Side-chain swaps in a nanobody against an Acidaminococcus thioesterase domain

The surface covered by the binder lay near the N-terminus of the target, a thioesterase domain-containing protein from Acidaminococcus. It took in a helical stretch bearing both acidic and aromatic side chains, the adjoining loops and a short piece of strand. Every structure and every effect on binding described here came from computation, and none was measured.

Target sequence: MNAQEIKEWMYHKFEENAFMKLADISILEVTCGACKMAMDVDPKKHGNRYGVVHGGALFTLADTAMGAACYSIGAKVVTLSSSVNFIRNTAEKCRVIATATLIHVGHSTIVCRVDIEGPDGRKMVDVTGTMFVVGHFDEIPQKW

Starting nanobody (VHH) sequence: EVQLVESGGGLVQAGGSLRLSCVASGIVNLDGFMAWYRQPPGNERDWVATIFKERPSYADSVKGRFTVSRDNAKNTLYLQMNSLEPEDTATYYCWDGKNRIWGQGTLVTVSS

In silico complex, binder last:
Amino acid sequence: MNAQEIKEWMYHKFEENAFMKLADISILEVTCGACKMAMDVDPKKHGNRYGVVHGGALFTLADTAMGAACYSIGAKVVTLSSSVNFIRNTAEKCRVIATATLIHVGHSTIVCRVDIEGPDGRKMVDVTGTMFVVGHFDEIPQKW
Amino acid sequence: EVQLVESGGGLVQAGGSLRLSCVASGIVNLDGFMAWYRQPPGNERDWVATIFKERPSYADSVKGRFTVSRDNAKNTLYLQMNSLEPEDTATYYCWDGKNRIWGQGTLVTVSS
């Protein structure tokens, strides 16, 4: 598969994910070892008791983005561990963007970085995660 | 402006067959990753079948009964549905991975 065909495969894999739909998460773009995802924030849906986005919702976005970044190199993964810093939040409807990249690709584990930014480009969440490899997609090469 | 238009839906008796078509309007080739999805009444949209470089894939619930194909000369995606069951009742959508667009859907009703 060429690069565009791999992207189309990725978009198919994430098009009808039930949990992504529940959280209003969508895939924006994918490259080899990287992914951008968006969440369309609504405080009435994603808000905590203080009227800002629930930390769990922001982490769901980050976790989904890490999984997709691993899929983009053919790795089937589950989340092993994550460290999350919640830096800024919002009380307004807006689109927030997660950018996931792979820091280290090991045989059994993949270390990922995710930054979540608000519409003004300011950092909201910082994640470092370790994904455990449970299989591979035959369709996706490790480099492309 | 590209739109996908599905056709071929309708009312059919259980055990019957239908052939769905999906055609692009405008100057677009339907030669990339293409898929069929369906949305049963009151339920979420489910994947049905995918075609990529003439390699089809199917959901377990339709394997052996449904066949996805395309005719590059007509720029058309097809879904041949055989041995239809009431559980196949849904609105069927085609999806184009290249342009990331959906059709508006065609209703298939399978009666007992």

Residues were numbered sequentially along each chain, without an antibody numbering scheme. Each design was made from, and compared with, the best one so far, called the parent. All swaps were in the binder. The first parent, the starting nanobody, could not be placed on the target with confidence.

Design 1. Tagged F33W+G97N+R100W, the binder was predicted to bind the target less readily. These swaps put large indole rings into CDR1 and CDR3 and replaced a flexible CDR3 glycine. Neither parent nor variant had a reliable pose, so no contacts could explain the decline. The starting sequence remained the parent.

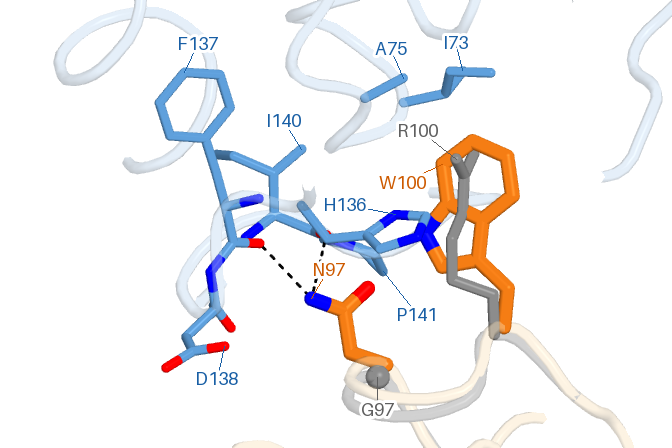
R100W and G97N near target H136, F137 and D138, with the parent laid onto the variant's pose, old side chains in gray, new ones in orange and target residues in blue. In every panel, a dashed line is a polar contact in that particular model; the discussion ignores those that don't recur across predictions.

Design 2. Versus the parent, the T50R+F52I+G97H variant was predicted to be the weaker binder. CDR2 gained a positive charge and lost an aromatic ring, while CDR3 gained an imidazole. The placement was again too uncertain to interpret, and the swaps were dropped.

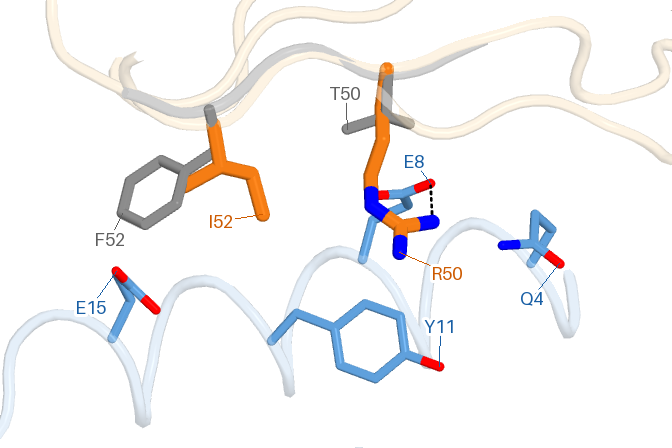
T50R and F52I with target Q4, E8, Y11 and E15, the parent laid onto the variant's pose.

Design 3. Next to the parent, the F33L variant bound the target better in the prediction. A well-defined pose appeared, in which L33 of CDR1 packed against E8, W9 and H12 of the target helix and hydrogen-bonded to E8 through its backbone. Leucine kept the hydrophobic character of phenylalanine with less bulk, which may have let the loop settle against the helix. F33L was carried forward.

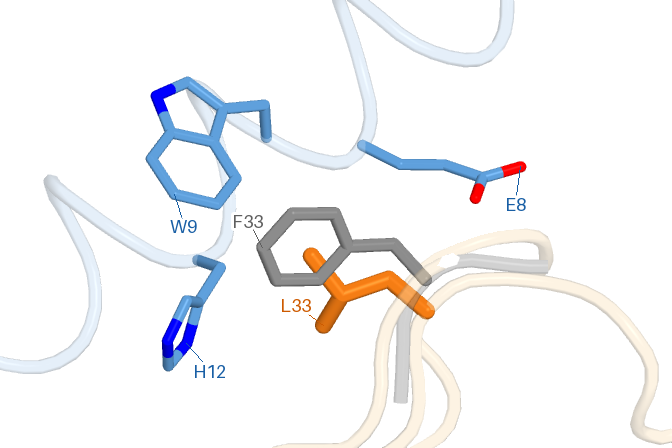
F33L with target E8, W9 and H12.

Design 4. With R100L, the binder was expected to bind much less readily. In the parent, R100 of CDR3 lay against target Y11 and hydrogen-bonded to the backbone of target I27 and L28 in the strand. With leucine there, no reliable pose remained. Arginine has a long stem for packing and a tip that donates hydrogen bonds, and leucine probably lacked both the reach and the donors. R100 was retained.

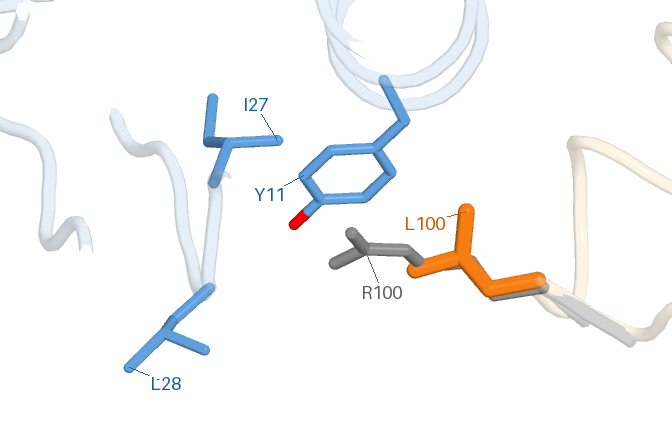
R100L overlaid on the parent's pose, with target Y11, I27 and L28.

Design 5. Versus the parent, L33I+K98R+R100M was probably a far weaker binder. The variant could not be confidently placed. It reshaped the side chain against target E8, W9 and H12, enlarged the CDR3 residue resting on target E8, and removed the arginine that bonded to the strand. That last change might have sufficed, given design 4, but the effects were not separated. The parent stayed.

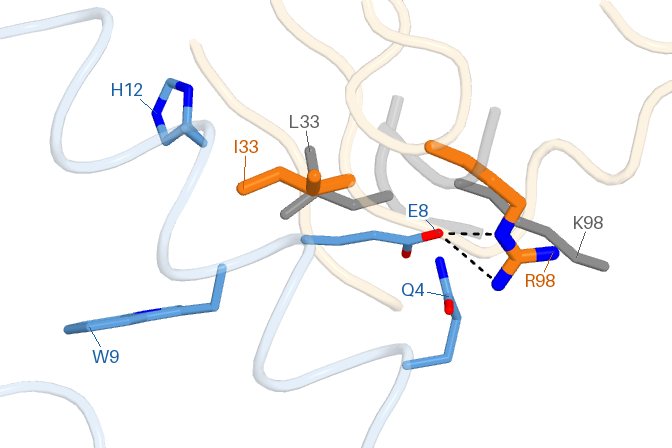
L33I and K98R with target Q4, E8, W9 and H12.

Design 6. Next to the parent, L33V+K98V+R100I bound far worse in the model. The same three positions now held β-branched hydrophobic residues, and the pose was lost. These side chains are bulky near the backbone, and none could offer the hydrogen bonds that binder R100 had made. No single swap could be blamed, and none was kept.

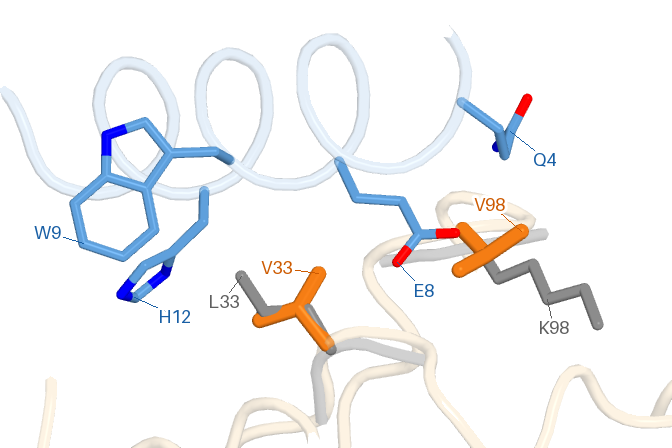
L33V and K98V overlaid on the parent's pose, with target Q4, E8, W9 and H12.

Design 7. Tagged K98P, the binder was predicted to bind much less readily. Binder K98 had only packed against target E8, yet its replacement left no dependable pose. Proline restricts the backbone and removes an amide hydrogen, so it may have distorted CDR3 and displaced the nearby R100. Lysine was retained.

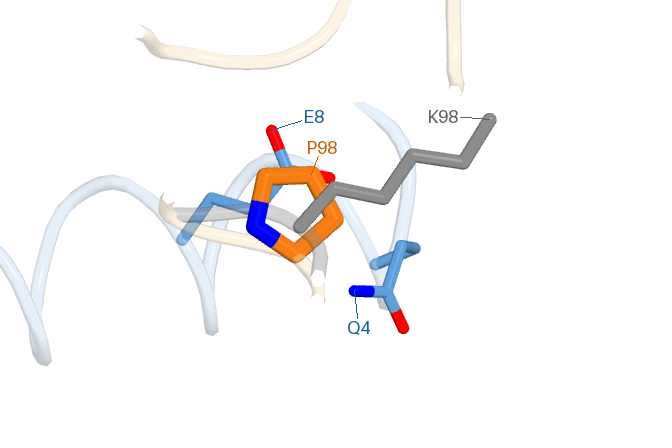
K98P overlaid on the parent's pose, with target Q4 and E8.

Design 8. Versus the parent, the L33T variant was predicted to be much the weaker binder. This swap alone erased the well-defined pose. Threonine could in principle have made the same backbone hydrogen bond to target E8, which pointed to the side chain as the cause. Being shorter, polar and β-branched, it probably covered target W9 and H12 poorly. Leucine stayed.

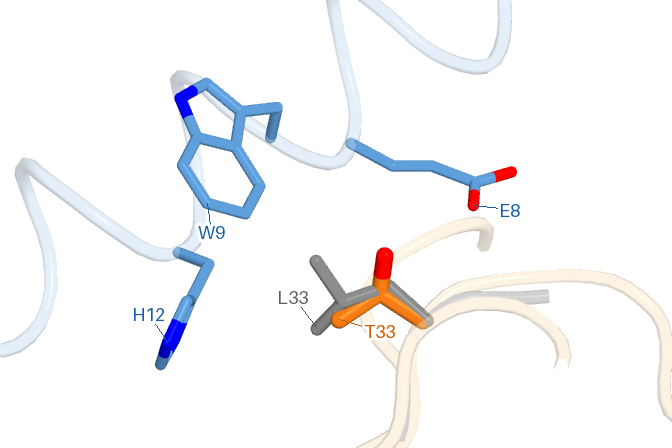
L33T overlaid on the parent's pose, with target E8, W9 and H12.

Design 9. Next to the parent, L33K+F52I+K53Y was computed to bind far worse. In the parent's CDR2, F52 packed on target M1, E5 and W9, and K53 formed a salt bridge with target E5. The variant, which had no trustworthy pose, gave up that charge pair and the phenyl ring and put a charge in place of the hydrophobic L33. Any of these could have mattered, and all were discarded.

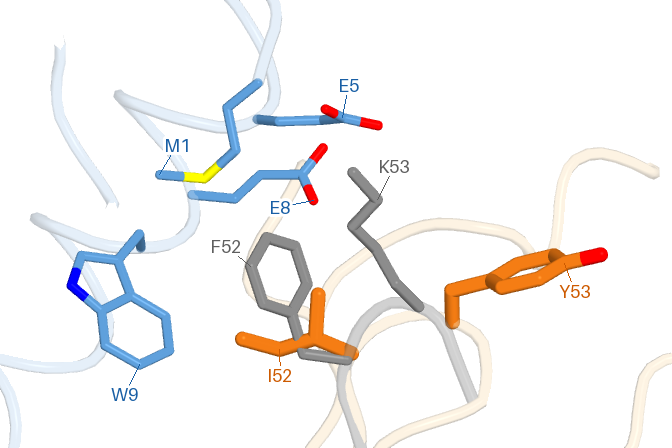
K53Y and F52I overlaid on the parent's pose, with target M1, E5, E8 and W9.

Design 10. Carrying K53N+K98H+R100Y, the binder was expected to bind much less readily. Its position on the target became uncertain. The swaps removed three positively charged side chains, which had met target E5, target E8 and the strand backbone respectively. Poorer charge complementarity with the acidic helix was a plausible cause, as was the loss of R100 alone. The parent was unchanged.

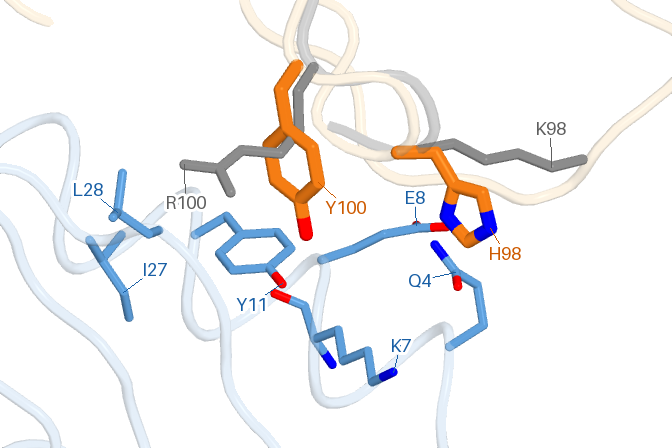
R100Y and K98H overlaid on the parent's pose, with target E8, Y11, I27 and L28.

Design 11. Versus the parent, the T50Y variant was probably the stronger binder. T50 in CDR2 had both packed on and hydrogen-bonded to target H12, and tyrosine kept only the packing. Elsewhere, binder W95 gained contact with target E15 and R100 with target I27, while K98 lost its contact with target E8. The broad ring may have seated the binder more favorably, outweighing the lost hydrogen bond. T50Y joined F33L in the parent.

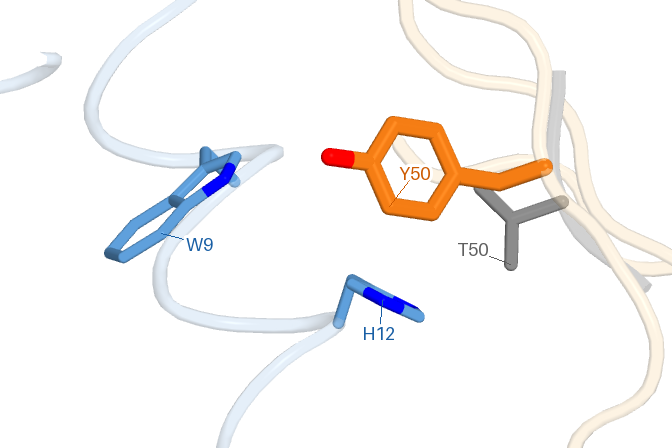
T50Y with target W9 and H12.

Design 12. Next to the parent, the W95S variant bound far worse in the prediction. The CDR3 tryptophan had spanned target Y11, H12 and E15, and with serine no reliable pose was found. So small a side chain probably left a gap against the helix, and it may also have given the loop less support. W95 was retained.

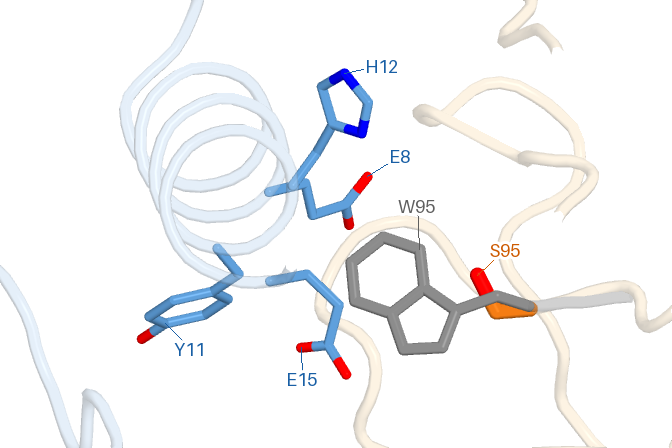
W95S overlaid on the parent's pose, with target E8, Y11, H12 and E15.

Design 13. Tagged Y50K, the binder was predicted to bind less readily. The pose survived and lysine still packed on target H12, but binder L33 lost its contact with target W9. Together with the earlier threonine, this suggested that touching H12 was not enough, and that a flat ring suited this aromatic patch better than a small polar group or a flexible charged chain. Y50 stayed.

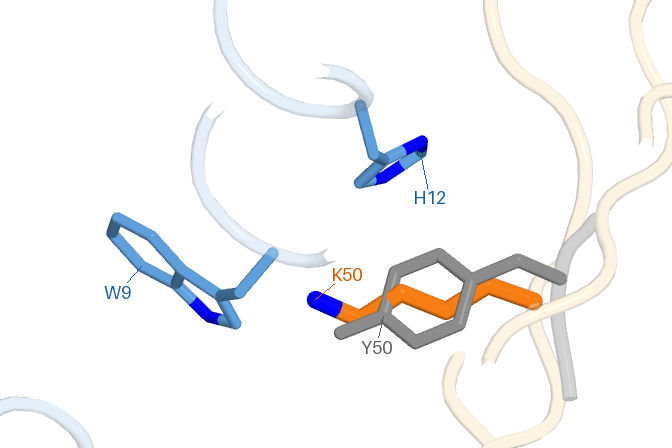
Y50K with target W9 and H12.

Design 14. Versus the parent, F52L+R55Y+N99R was predicted to be the stronger binder. In this parent F52 packed only on target E5, whereas L52 reached both M1 and E5. Neither position 55 in CDR2 nor 99 in CDR3 held a steady target contact before or after. Binder L33 lost its packing on target H12, and framework Y37 its packing on target E16. Leucine may have fitted the start of the helix better, but the gain could not be assigned to one swap. All three were carried forward.

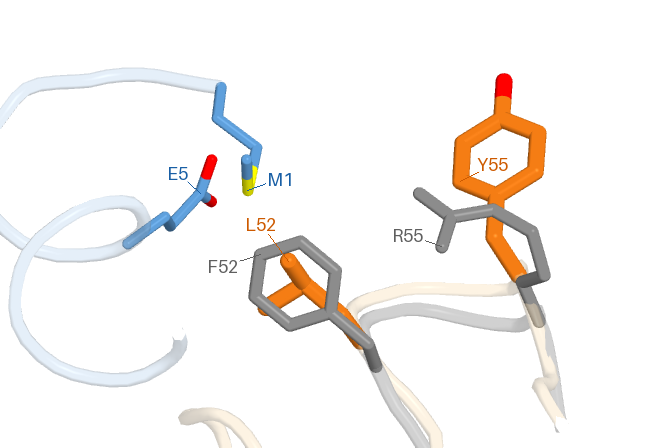
F52L and R55Y with target M1 and E5.

Design 15. Next to the parent, G32R+L33T+L52I was modelled as binding far worse. G32 in CDR1 had only grazed target E8, L33 had packed on target E8 and W9, and L52 on target M1 and E5. The variant had no dependable pose. L33T had been enough to cause such a loss in design 8, so little could be learned about the other two swaps. None was kept.

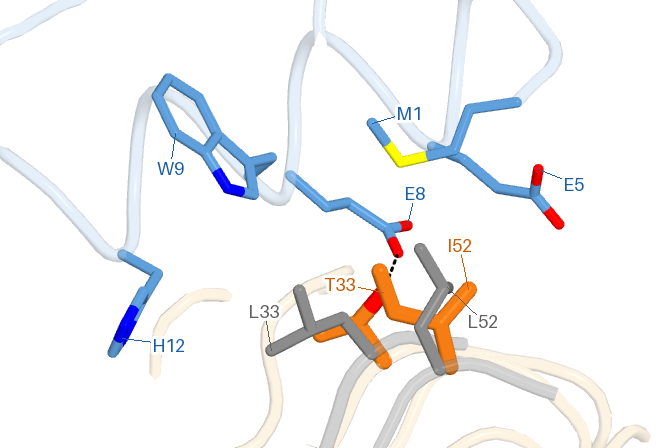
L33T and L52I with target M1, E5, E8, W9 and H12.

Design 16. With V28T+P56I+S57D, the binder was expected to bind more readily. None of these positions, 28 in CDR1 and 56 and 57 in CDR2, steadily touched the target before or after. Elsewhere, binder L33 regained its packing on target H12, Y37 regained target E16 while losing a hydrogen bond to H12, and K53 added packing on target E5. The effect was presumably indirect, perhaps through loop shape, and the contacts did not reveal which swap mattered. This design became the parent.

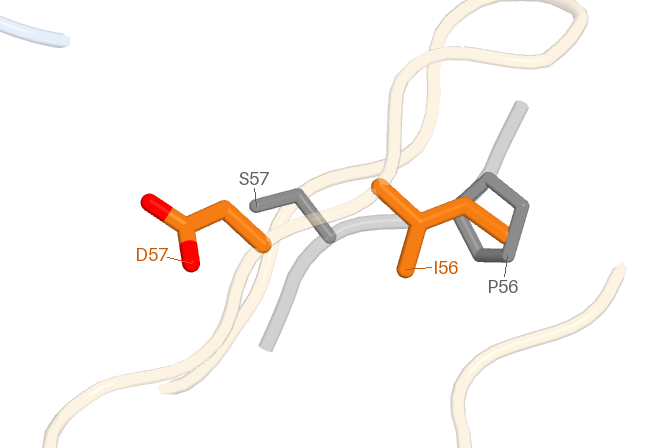
S57D and P56I, with no target residue close enough to be drawn.

Design 17. Versus the parent, L52P+Y55R+K98N was probably a much weaker binder. In this parent, L52 packed on target M1 and E5, Y55 had come to lie against target M1 and E139, and K98 again rested on target E8. The variant altered all three and could not be placed reliably. Proline may have bent CDR2 just as the loop lost its tyrosine, though the swaps were not tested apart. The parent stood.

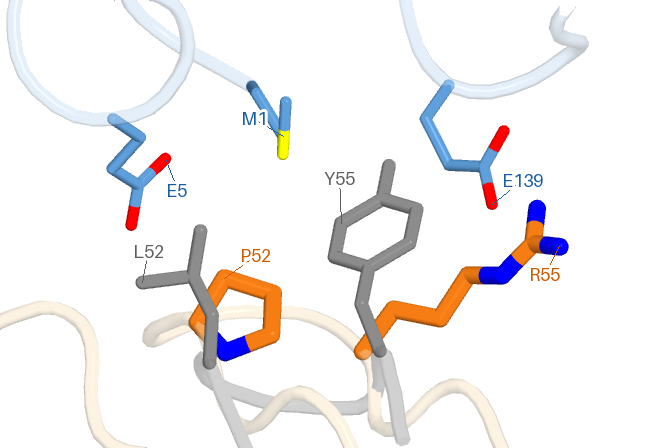
L52P and Y55R with target M1, E5 and E139.

The best design overall was design 16, which carried V28T+F33L+T50Y+F52L+R55Y+P56I+S57D+N99R. It was predicted to bind far better than the starting nanobody, and its interface was modelled with confidence.

Final sequence: EVQLVESGGGLVQAGGSLRLSCVASGITNLDGLMAWYRQPPGNERDWVAYILKEYIDYADSVKGRFTVSRDNAKNTLYLQMNSLEPEDTATYYCWDGKRRIWGQGTLVTVSS

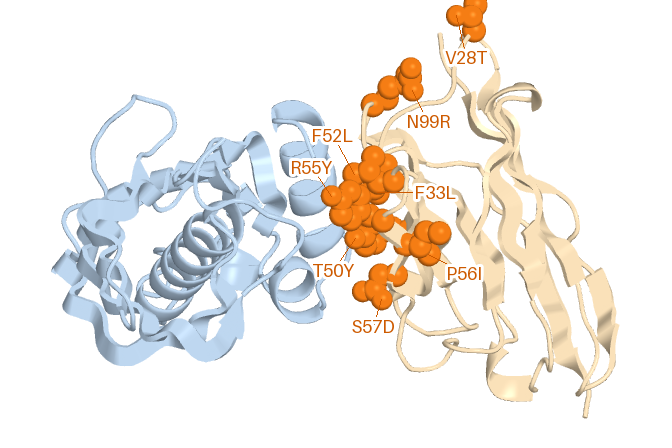
The whole final complex, with the target in pale blue, the binder in pale orange and the side chains that differ from the start as orange spheres.

On this target, the predictions favored close packing over the helix face formed by E8, W9, Y11 and H12, with polar anchors around it. Single swaps supported four binder positions most directly. Position 33 did best with a medium-sized hydrophobic leucine against target E8, W9 and H12. Position 50 favored tyrosine, which in the final model packed on target W9 and H12 and hydrogen-bonded to W9. Position 95 called for the broad tryptophan across target Y11, H12 and E15, and position 100 for an arginine able to lie along target Y11 and bond to the backbone of I27 and L28.

Support for the edges was less direct. Binder L52 and Y55 covered target M1, K53 formed a salt bridge with target E5, and K98 rested on target E8. The framework, which was never varied, also contributed. Its Y37, R45 and W102 packed around target E15 and E16, Y37 bonded to the backbone of target H12, W47 packed on H12, and E44 paired with target K21.

The predictions argued against phenylalanine or threonine at binder position 33, threonine or lysine at 50, a small residue such as serine at 95, proline at 98 and loss of the arginine at 100. Removing the lysine at 53 also looked unfavorable, though it was only tried alongside other swaps.